Biochemist: The target is a lipocalin-like domain-containing protein from Flavobacteriaceae.

Target sequence: MKKLLLLLTISLTMSCNDSKYAEAIVGEWECVSWIDTASSKEKCNNNAYFSFKKDMTYTSKVGAQETNGIYKIVDGVLYSTPKDKLEIAVEINTLNADTLSFTMSRSGNEEILTLIKKK

Starting minibinder: GLSKEQKKIYKKFIMRIWDIEYGGAPDGLSEEEIDRRQMRELEKLEREHPEVYEAYMRRVRAQ

Predicted starting complex, target first:
């Protein structure tokens, strides 16, 4: 009886792992690496920044473009809907306390956009 | 729902839209040009994979 209850408790705590990504992404993130391997172009020189809020809203600035909208994370995929625009998505490659990276694709080539959390 | 292959097409499409959205600005594209390229991808999806297109539009309308 007590061992079965413990196993049920462990199962419930394992289901909270998806919510950890939603908690961990909250904050402000600055680009530290984004290399287009096909052209060797470094895109972080154009200022890439993301801010995710607890209320499931976000803002982003890439170059001169500023965007805001809503977001959600499902099965390691970040879905976002910029205001008045189409829903878009990116695979989360890494997300921990200080690092967020996205797996992107351009012309058949994989790219990793890496950001570091601001204090 | 969608087949395994159709889900792969769906995922490729929404990630392509992300790449146009964020990759376009460092490449010097205006917001109008970014929107135009994203609409071309949506039109292509409707033409080539109508069931995937309908699934996508259903998701967009639900938001």
């Amino acid at each position: 009886m007590k061992k079965l209850l413990l196993l049920l408790t462990i199962s419930l705590t394992m289901s909270c792992n998806d919510s950890k990504y939603a908690e961990a992404i909250v904050g402000e993130w600055e680009c530290v690496s984004w290399i287009d391997t096909a052209s060797s172009k470094e895109k972080c020189n154009n200022n890439a920044y993301f801010s995710f809020k607890k209320d499931m809203t976000y803002t982003s600035k890439v170059g001169a473009q500023e965007t805001n909208g809503i977001y959600k994370i499902v099965d390691g995929v970040l879905y976002s809907t910029p205001k008045d625009k189409l829903e878009i998505a990116v695979e989360i490659n890494t997300l921990n306390a200080d690092t967020l990276s996205f797996t992107m694709s351009r012309s058949g080539n994989e790219e990793i956009l890496t950001l570091i959390k601001k204090k | 729902g969608l087949s395994k292959e159709q889900k792969k097409i769906y995922k490729k499409f929404i990630m392509r839209i992300w790449d146009i959205e964020y990759g376009g600005a460092p490449d010097g594209l205006s917001e109008e040009e970014i929107d135009r390229r994203q609409m071309r991808e949506l039109e292509k999806l409707e033409r080539e994979h109508p069931e995937v297109y309908e699934a996508y539009m259903r998701r967009v309308r639900a938001q």

All structures and binding effects discussed here come from computation, and none has been measured.

In the first step, the binder gets proline in place of Glu21 and alanine in place of Leu42. Is that a predicted improvement over its parent, the best design so far?

Structural biologist: No, it's a large step backward, with no reliable bound arrangement. Glu21, in the first helix, hydrogen-bonds to the target's Gln65, forms a salt bridge with Lys85 and rests against Ile88. Leu42, in the second helix, only grazes the target's Leu86. Proline tends to disrupt helices, making it the likelier culprit, but the edits aren't separated.

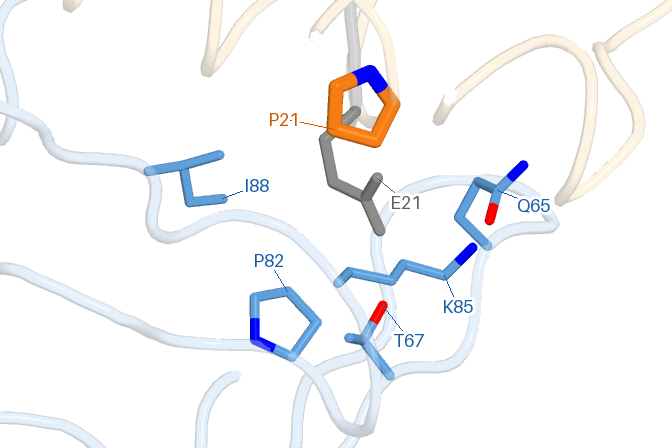
Proline in place of Glu21 near the target's Gln65, Lys85 and Ile88, with the old side chain gray, the new one orange and target residues blue. In every panel, a dashed line is a polar contact in that particular model; the text counts only contacts that most of the models share.

Biochemist: Assuming a variant with glutamine in place of Glu21 and isoleucine in place of Arg59 were built, would it beat the parent?

Structural biologist: Probably not; they're predicted to be about even. Gln21 keeps the target's Ile88 and hydrogen-bonds to Lys85, though it lets go of Gln65. In the third helix, Ile59 gives up arginine's salt bridge to the target's Glu87 but also removes a positive charge near Lys72. Neither salt bridge looks indispensable.

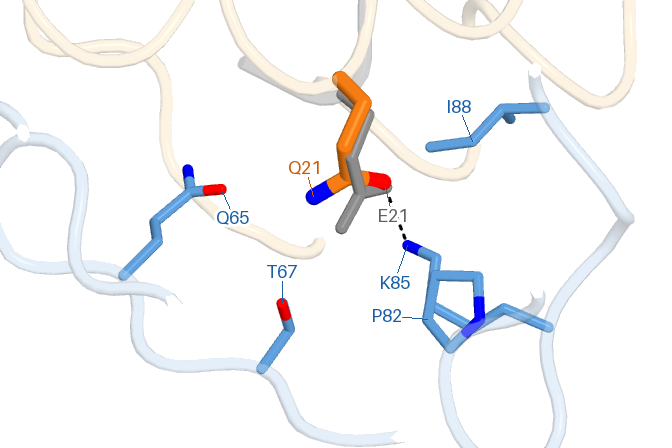
Glutamine in place of Glu21, with the target's Gln65, Lys85 and Ile88.

Biochemist: Does glutamate in place of Ile14 confer improved recognition of the target?

Structural biologist: No; predicted recognition is essentially unaffected. This first-helix position keeps its contacts with the target's Tyr79 and Ala89, including a backbone-to-backbone hydrogen bond to Ala89. Glutamate also reaches Ile88 and Glu87, but repulsion from the latter may offset any gain.

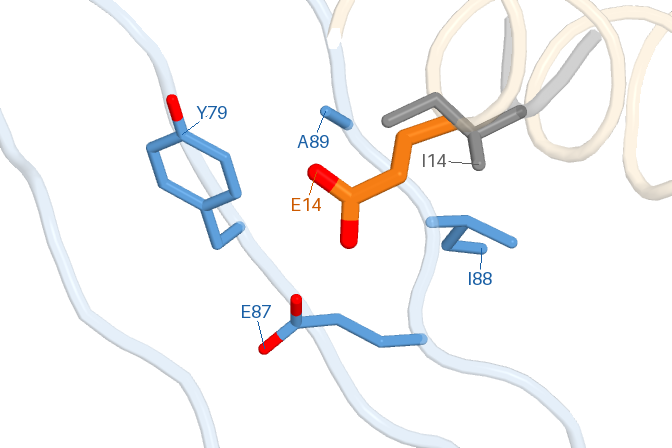
Glutamate in place of Ile14, with the target's Tyr79, Glu87, Ile88 and Ala89.

Biochemist: Is glutamate in place of Ile17, with arginine in place of Tyr22, an improvement?

Structural biologist: No, the prediction is far worse and gives no trustworthy complex. Both sit in the first helix. Ile17 leans on the target's Ile88, while Tyr22 nestles among Phe50, Val62 and Ile88 and hydrogen-bonds to Ser60. Putting charges against this largely nonpolar surface is probably costly, since they must shed water.

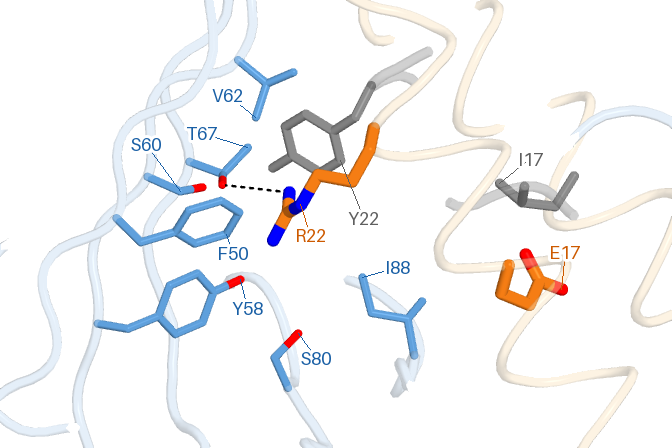
Arginine in place of Tyr22 and glutamate in place of Ile17, with the target's Phe50, Ser60, Val62 and Ile88.

Biochemist: Would a variant with just aspartate in place of Tyr22 beat the parent?

Structural biologist: Probably not; it's predicted to fall far short, again without a dependable binding position. This lone edit shows that position 22 matters. A short, charged side chain presumably can't replace the ring against the target's Phe50, Val62 and Ile88.

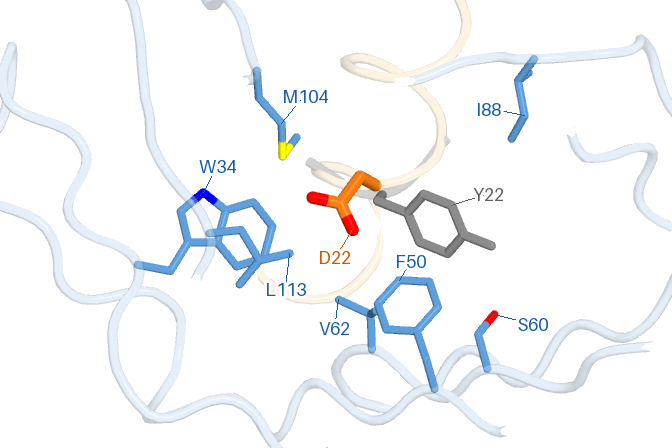
Aspartate in place of Tyr22, laid onto the earlier design's pose, with the target's Phe50, Ser60, Val62 and Ile88.

Biochemist: Do valine in place of Met15 and lysine in place of Arg59 improve recognition?

Structural biologist: No, predicted recognition worsens. From the first helix, Met15 lies across the target's Ala89 and Glu91, whereas the shorter valine only brushes Ala89. Lys59 keeps the salt bridge to the target's Glu87, with less snug contact, and remains near the like-charged Lys72. Either edit could contribute.

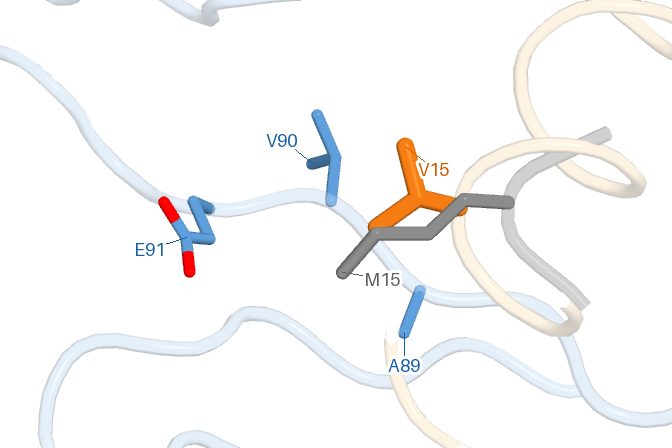
Valine in place of Met15, with the target's Ala89, Val90 and Glu91.

Biochemist: Is glutamine in place of Ile34, with asparagine in place of His49, an improvement?

Structural biologist: Yes, a predicted improvement, and this becomes the parent. Position 34, in the second helix, only skims the target's Gln65 before and after, and loop position 49 has no lasting target contact either way. The binder's Ile14 picks up the target's Glu87, but the contacts don't really explain the gain.

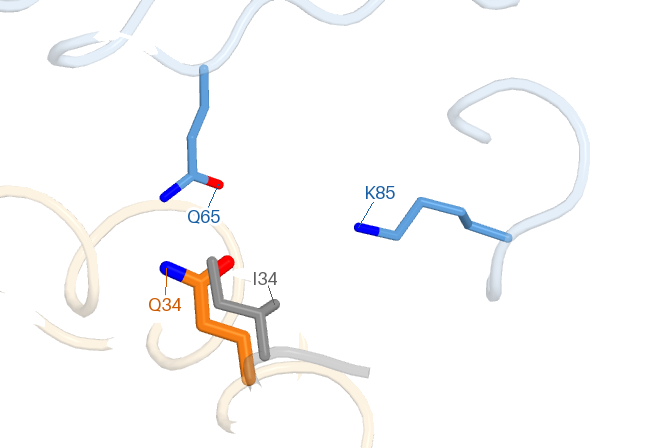
Glutamine in place of Ile34, with the target's Gln65 and Lys85.

Biochemist: If we built a variant with tyrosine in place of Ala25, would it beat the new parent?

Structural biologist: Probably not; it's expected to fall far short. Ala25, in the loop after the first helix, sits against the target's Val62. Tyrosine loses that contact and makes only glancing ones with Lys43 and Arg106. I infer that the ring doesn't fit where the methyl group did.

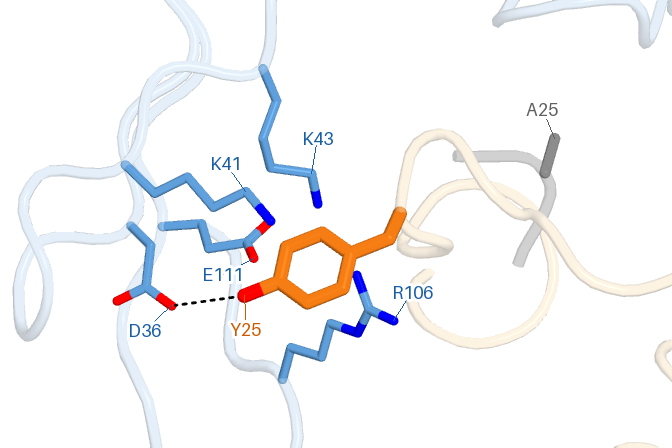
Tyrosine in place of Ala25, with the old binder laid onto the new pose and the target's Lys43 and Arg106 nearby.

Biochemist: Do asparagine in place of Met15 and threonine in place of Glu21 improve recognition?

Structural biologist: No, predicted recognition worsens sharply, and no credible complex emerges. In this parent, Met15 spans the target's Val77, Ala89, Val90 and Glu91, while Glu21 engages Lys85 and Ile88. Both replacements are shorter and less suited to a helix, so reach and helix stability may both suffer.

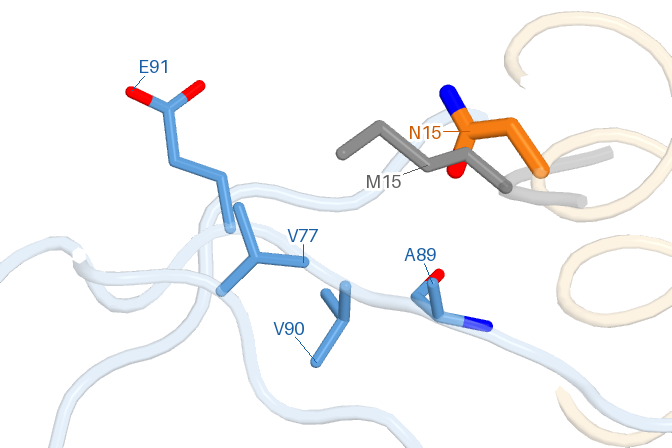
Asparagine in place of Met15, with the target's Val77, Ala89, Val90 and Glu91.

Biochemist: Is leucine in place of Ile14, with tryptophan in place of Met15, an improvement?

Structural biologist: No, it's predicted to be a large step backward. Leu14 keeps the backbone hydrogen bond to the target's Ala89 but loses Ile88. Trp15, despite its size, loses the target's Val77 and Val90. The added bulk may keep the helix from settling against this strand, though I can't assign that to one edit.

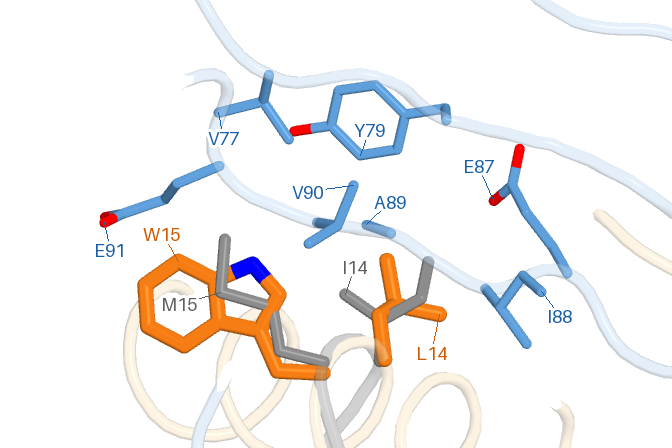
Leucine in place of Ile14 and tryptophan in place of Met15, with the target's Val77, Ile88, Ala89 and Val90.

Biochemist: Would a variant with alanine in place of Ile14 beat the parent?

Structural biologist: Most likely, yes, by a wide predicted margin, so it's carried forward. Ala14 gives up the target's Tyr79 and Glu87 but retains Ile88, Ala89 and the backbone hydrogen bond. The binder's Tyr10, a helical turn away, now lies against Tyr79 and hydrogen-bonds to Glu87. Some contacts fade elsewhere, including the binder's Ala25 with the target's Val62. The small side chain plausibly makes room for Tyr10, and alanine also favors the helix.

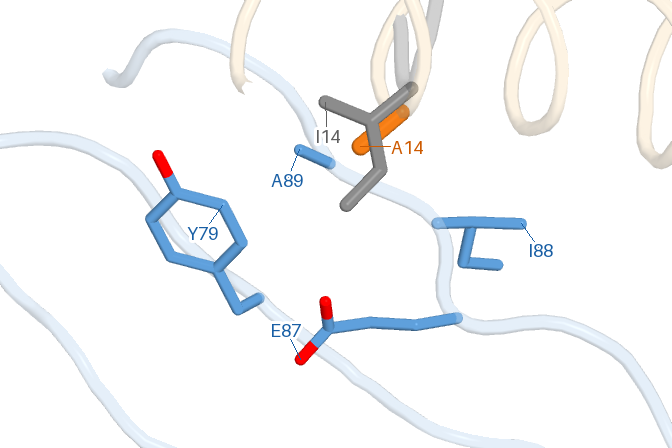
Alanine in place of Ile14, with the target's Tyr79, Glu87, Ile88 and Ala89.

Biochemist: Do asparagine in place of Met15 and phenylalanine in place of Tyr22 improve recognition?

Structural biologist: No, predicted recognition is much worse. Asn15 trades methionine's contact with the target's Ala89 and Glu91 for a hydrogen bond to the Ala89 backbone. Phe22 touches the target's Phe50 and Val62 but loses Ile88 and, lacking a hydroxyl, the bond to Ser60. The binder's Glu21 also loses its polar partners. With both edits present, we can't simply blame the missing hydroxyl.

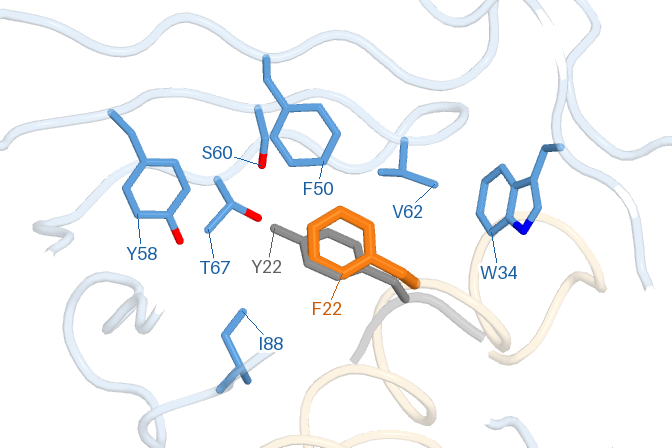
Phenylalanine in place of Tyr22, with the target's Phe50, Ser60, Val62 and Ile88.

Biochemist: Is methionine in place of Glu21, with tyrosine in place of Gln63, an improvement?

Structural biologist: No, it's predicted to be on par. Met21 rests against the target's Lys85 without the salt bridge or the hydrogen bond to Gln65, though the binder's Gln34 now bonds to Gln65. At the binder's C-terminus, Tyr63 keeps the target's Ile70 and loses Thr81. Again, position 21 seems not to need a charge.

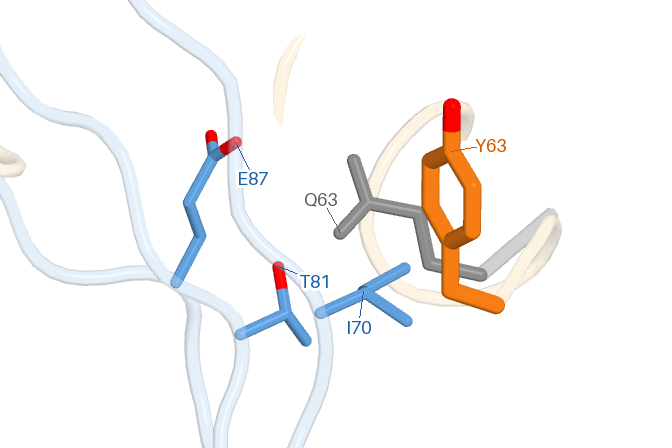
Tyrosine in place of Gln63, with the target's Ile70, Thr81 and Glu87.

Biochemist: Assuming valine in place of Met15 and valine in place of Tyr22, would the variant beat the parent?

Structural biologist: Probably not; it's predicted to fall well short. Val15 keeps only the target's Ala89, and Val22 only Val62. Between them, the binder's Trp18, which normally sits in a hydrophobic pocket, loses the target's Ala89, Val90 and Phe102. Short, branched neighbors may leave that tryptophan poorly seated.

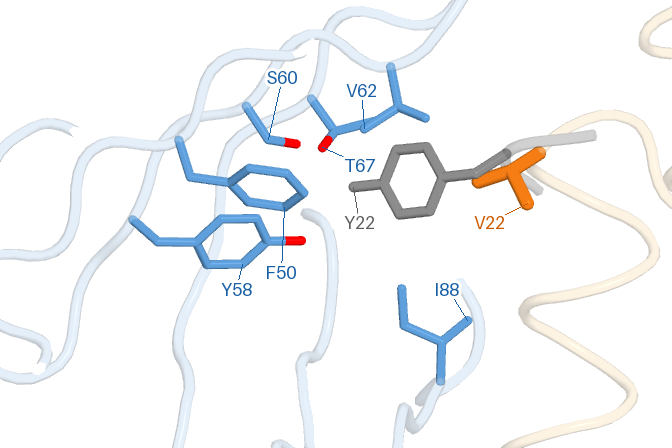
Valine in place of Tyr22, with the target's Phe50, Ser60, Val62 and Ile88.

Biochemist: Do aspartate in place of Ala14 and glycine in place of Glu21 improve recognition?

Structural biologist: No, predicted recognition drops steeply, leaving the binder's placement uncertain. Aspartate would bring a charge to alanine's close fit against the target's Ile88 and Ala89, and glycine removes the side chain that met Gln65 and Lys85. Glutamate was tolerated at position 14 in an earlier parent, so charge may not be the whole story. Both newcomers also tend to weaken helices.

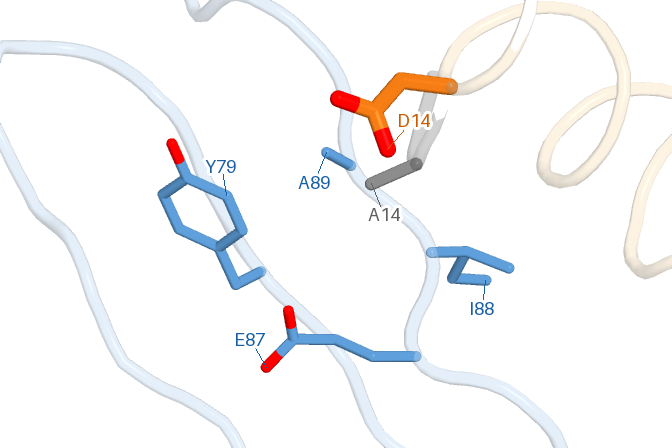
Aspartate in place of Ala14, with the target's Glu87, Ile88 and Ala89.

Biochemist: Is methionine in place of Tyr22 an improvement?

Structural biologist: No, the prediction puts it on par. Met22 keeps the target's Val62 but loses Ile88 and the hydrogen bond to Ser60. The following loop may compensate: the binder's Ala25 meets the target's Val62, Pro26 meets Trp34, and Asp27 forms a salt bridge with Lys43. Apparently a long nonpolar side chain can serve here without a ring or hydroxyl.

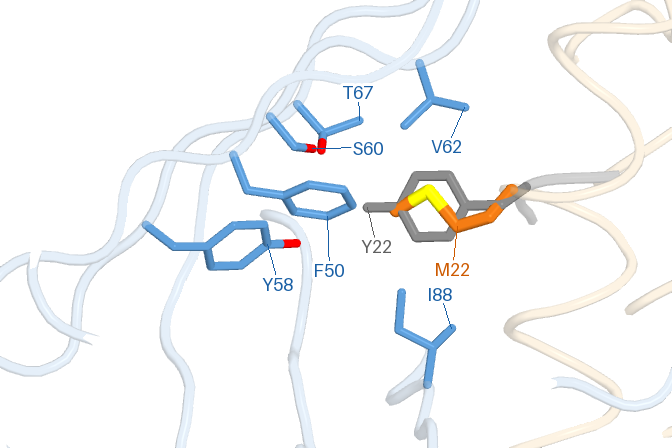
Methionine in place of Tyr22, with the target's Phe50, Ser60, Val62 and Ile88.

Biochemist: Would a variant with leucine in place of Ile17 and tyrosine in place of Glu21 beat the parent?

Structural biologist: Most likely, yes; it's predicted to bind better and becomes the parent. Leu17 touches the target's Leu86 and Ile88, as isoleucine did. Tyr21 lies against the target's Gln65, Thr67, Pro82 and Ile88, hydrogen-bonding to Gln65 and Thr67. The binder's Glu31 takes over the salt bridge to the target's Lys85, while Asp19 bonds to the Ser105 backbone and Gln34 to Gln65. A ring with a polar tip seems well suited to this mixed surface, but the gain belongs to the pair of edits.

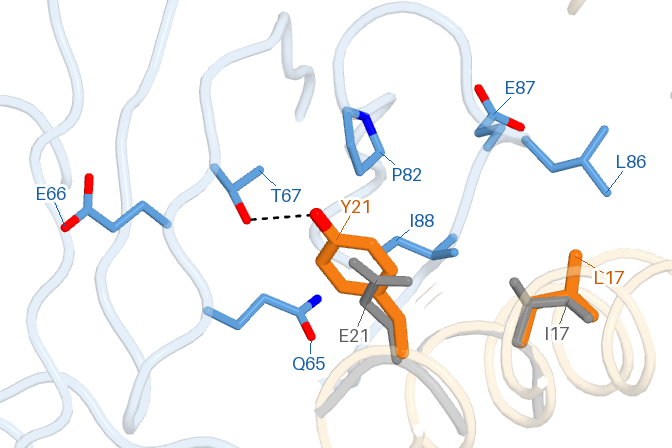
Tyrosine in place of Glu21 and leucine in place of Ile17, with the target's Gln65, Thr67, Pro82, Leu86 and Ile88.

Biochemist: Do tyrosine in place of Pro26 and tyrosine in place of Leu42 improve recognition?

Structural biologist: No, predicted recognition worsens. Pro26 has no persistent target contact in this parent, whereas Tyr26 meets the target's Trp34 and Lys43 and hydrogen-bonds to the Lys43 backbone. Tyr42 touches the target's Leu86, as leucine did. These contacts don't account for the decline; perhaps the loop misses proline's rigidity.

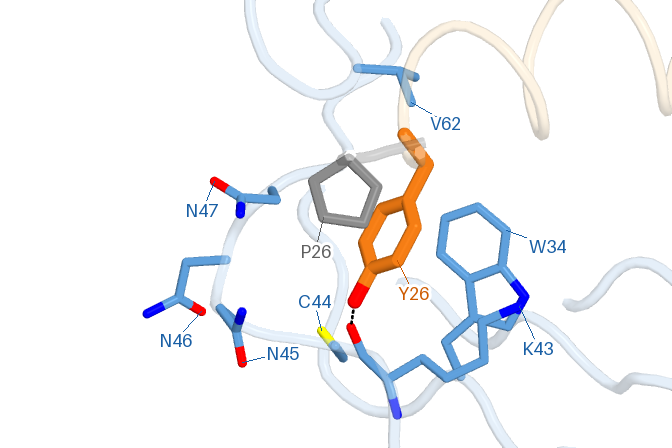
Tyrosine in place of Pro26, with the target's Trp34, Lys43 and Val62.

Biochemist: Is proline in place of Lys11, with asparagine in place of Leu17, an improvement?

Structural biologist: No, it's a predicted step backward. Lys11 lies along the target's Val77 and forms a salt bridge with Glu91; proline loses both and only brushes Tyr79. Asn17 keeps the target's Ile88 but loses Leu86, and the binder's Asp19 no longer bonds to the target's Ser105. Lost contacts and a less stable first helix could both contribute.

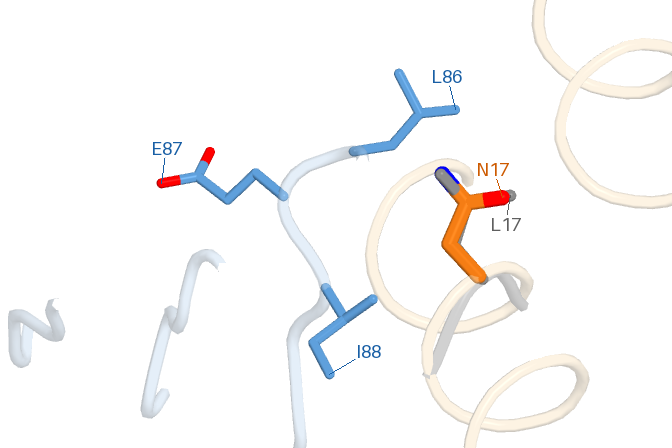
Asparagine in place of Leu17, with the target's Leu86, Glu87 and Ile88.

Biochemist: Which design comes out best overall?

Structural biologist: The one carrying Ala14, Leu17, Tyr21, Gln34 and Asn49. It is predicted to bind far better than the start, with a confidently modelled interface.

Its sequence: GLSKEQKKIYKKFAMRLWDIYYGGAPDGLSEEEQDRRQMRELEKLERENPEVYEAYMRRVRAQ

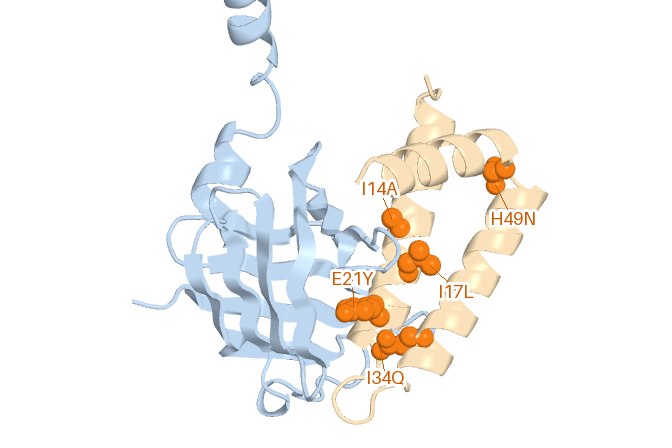
The whole final complex, with the target pale blue, the binder pale orange and side chains that differ from the start as orange spheres.

Biochemist: What does this target want from a binder?

Structural biologist: The predictions favor an intact first helix carrying most of the interface. Its Trp18 sits among the target's Phe50, Leu78, Ile88, Ala89, Val90, Phe102 and Met104, although that position was never edited. Position 14 does best with a small alanine, backbone-bonded to the target's Ala89, with the binder's Tyr10 reaching Tyr79 and Glu87.

Position 22 favors tyrosine or a long nonpolar methionine against the target's Val62. The favored pairing at 17 and 21 is leucine against the target's Leu86 and Ile88, with tyrosine reaching Gln65 and Thr67. Methionine is the safest choice at 15, since every variant replacing it fared worse, though always alongside another edit. Around the edges, the binder's Lys11 pairs with the target's Glu91, Glu31 and Asp35 with Lys85, and Arg59 with Glu87.

The predictions argue against charge at 22 and a bulky ring at 25. Less directly, they discourage proline or glycine along the binding face of the first helix, and charged or short polar side chains at 17. They favor a close fit over added bulk, even when a larger side chain brings new contacts.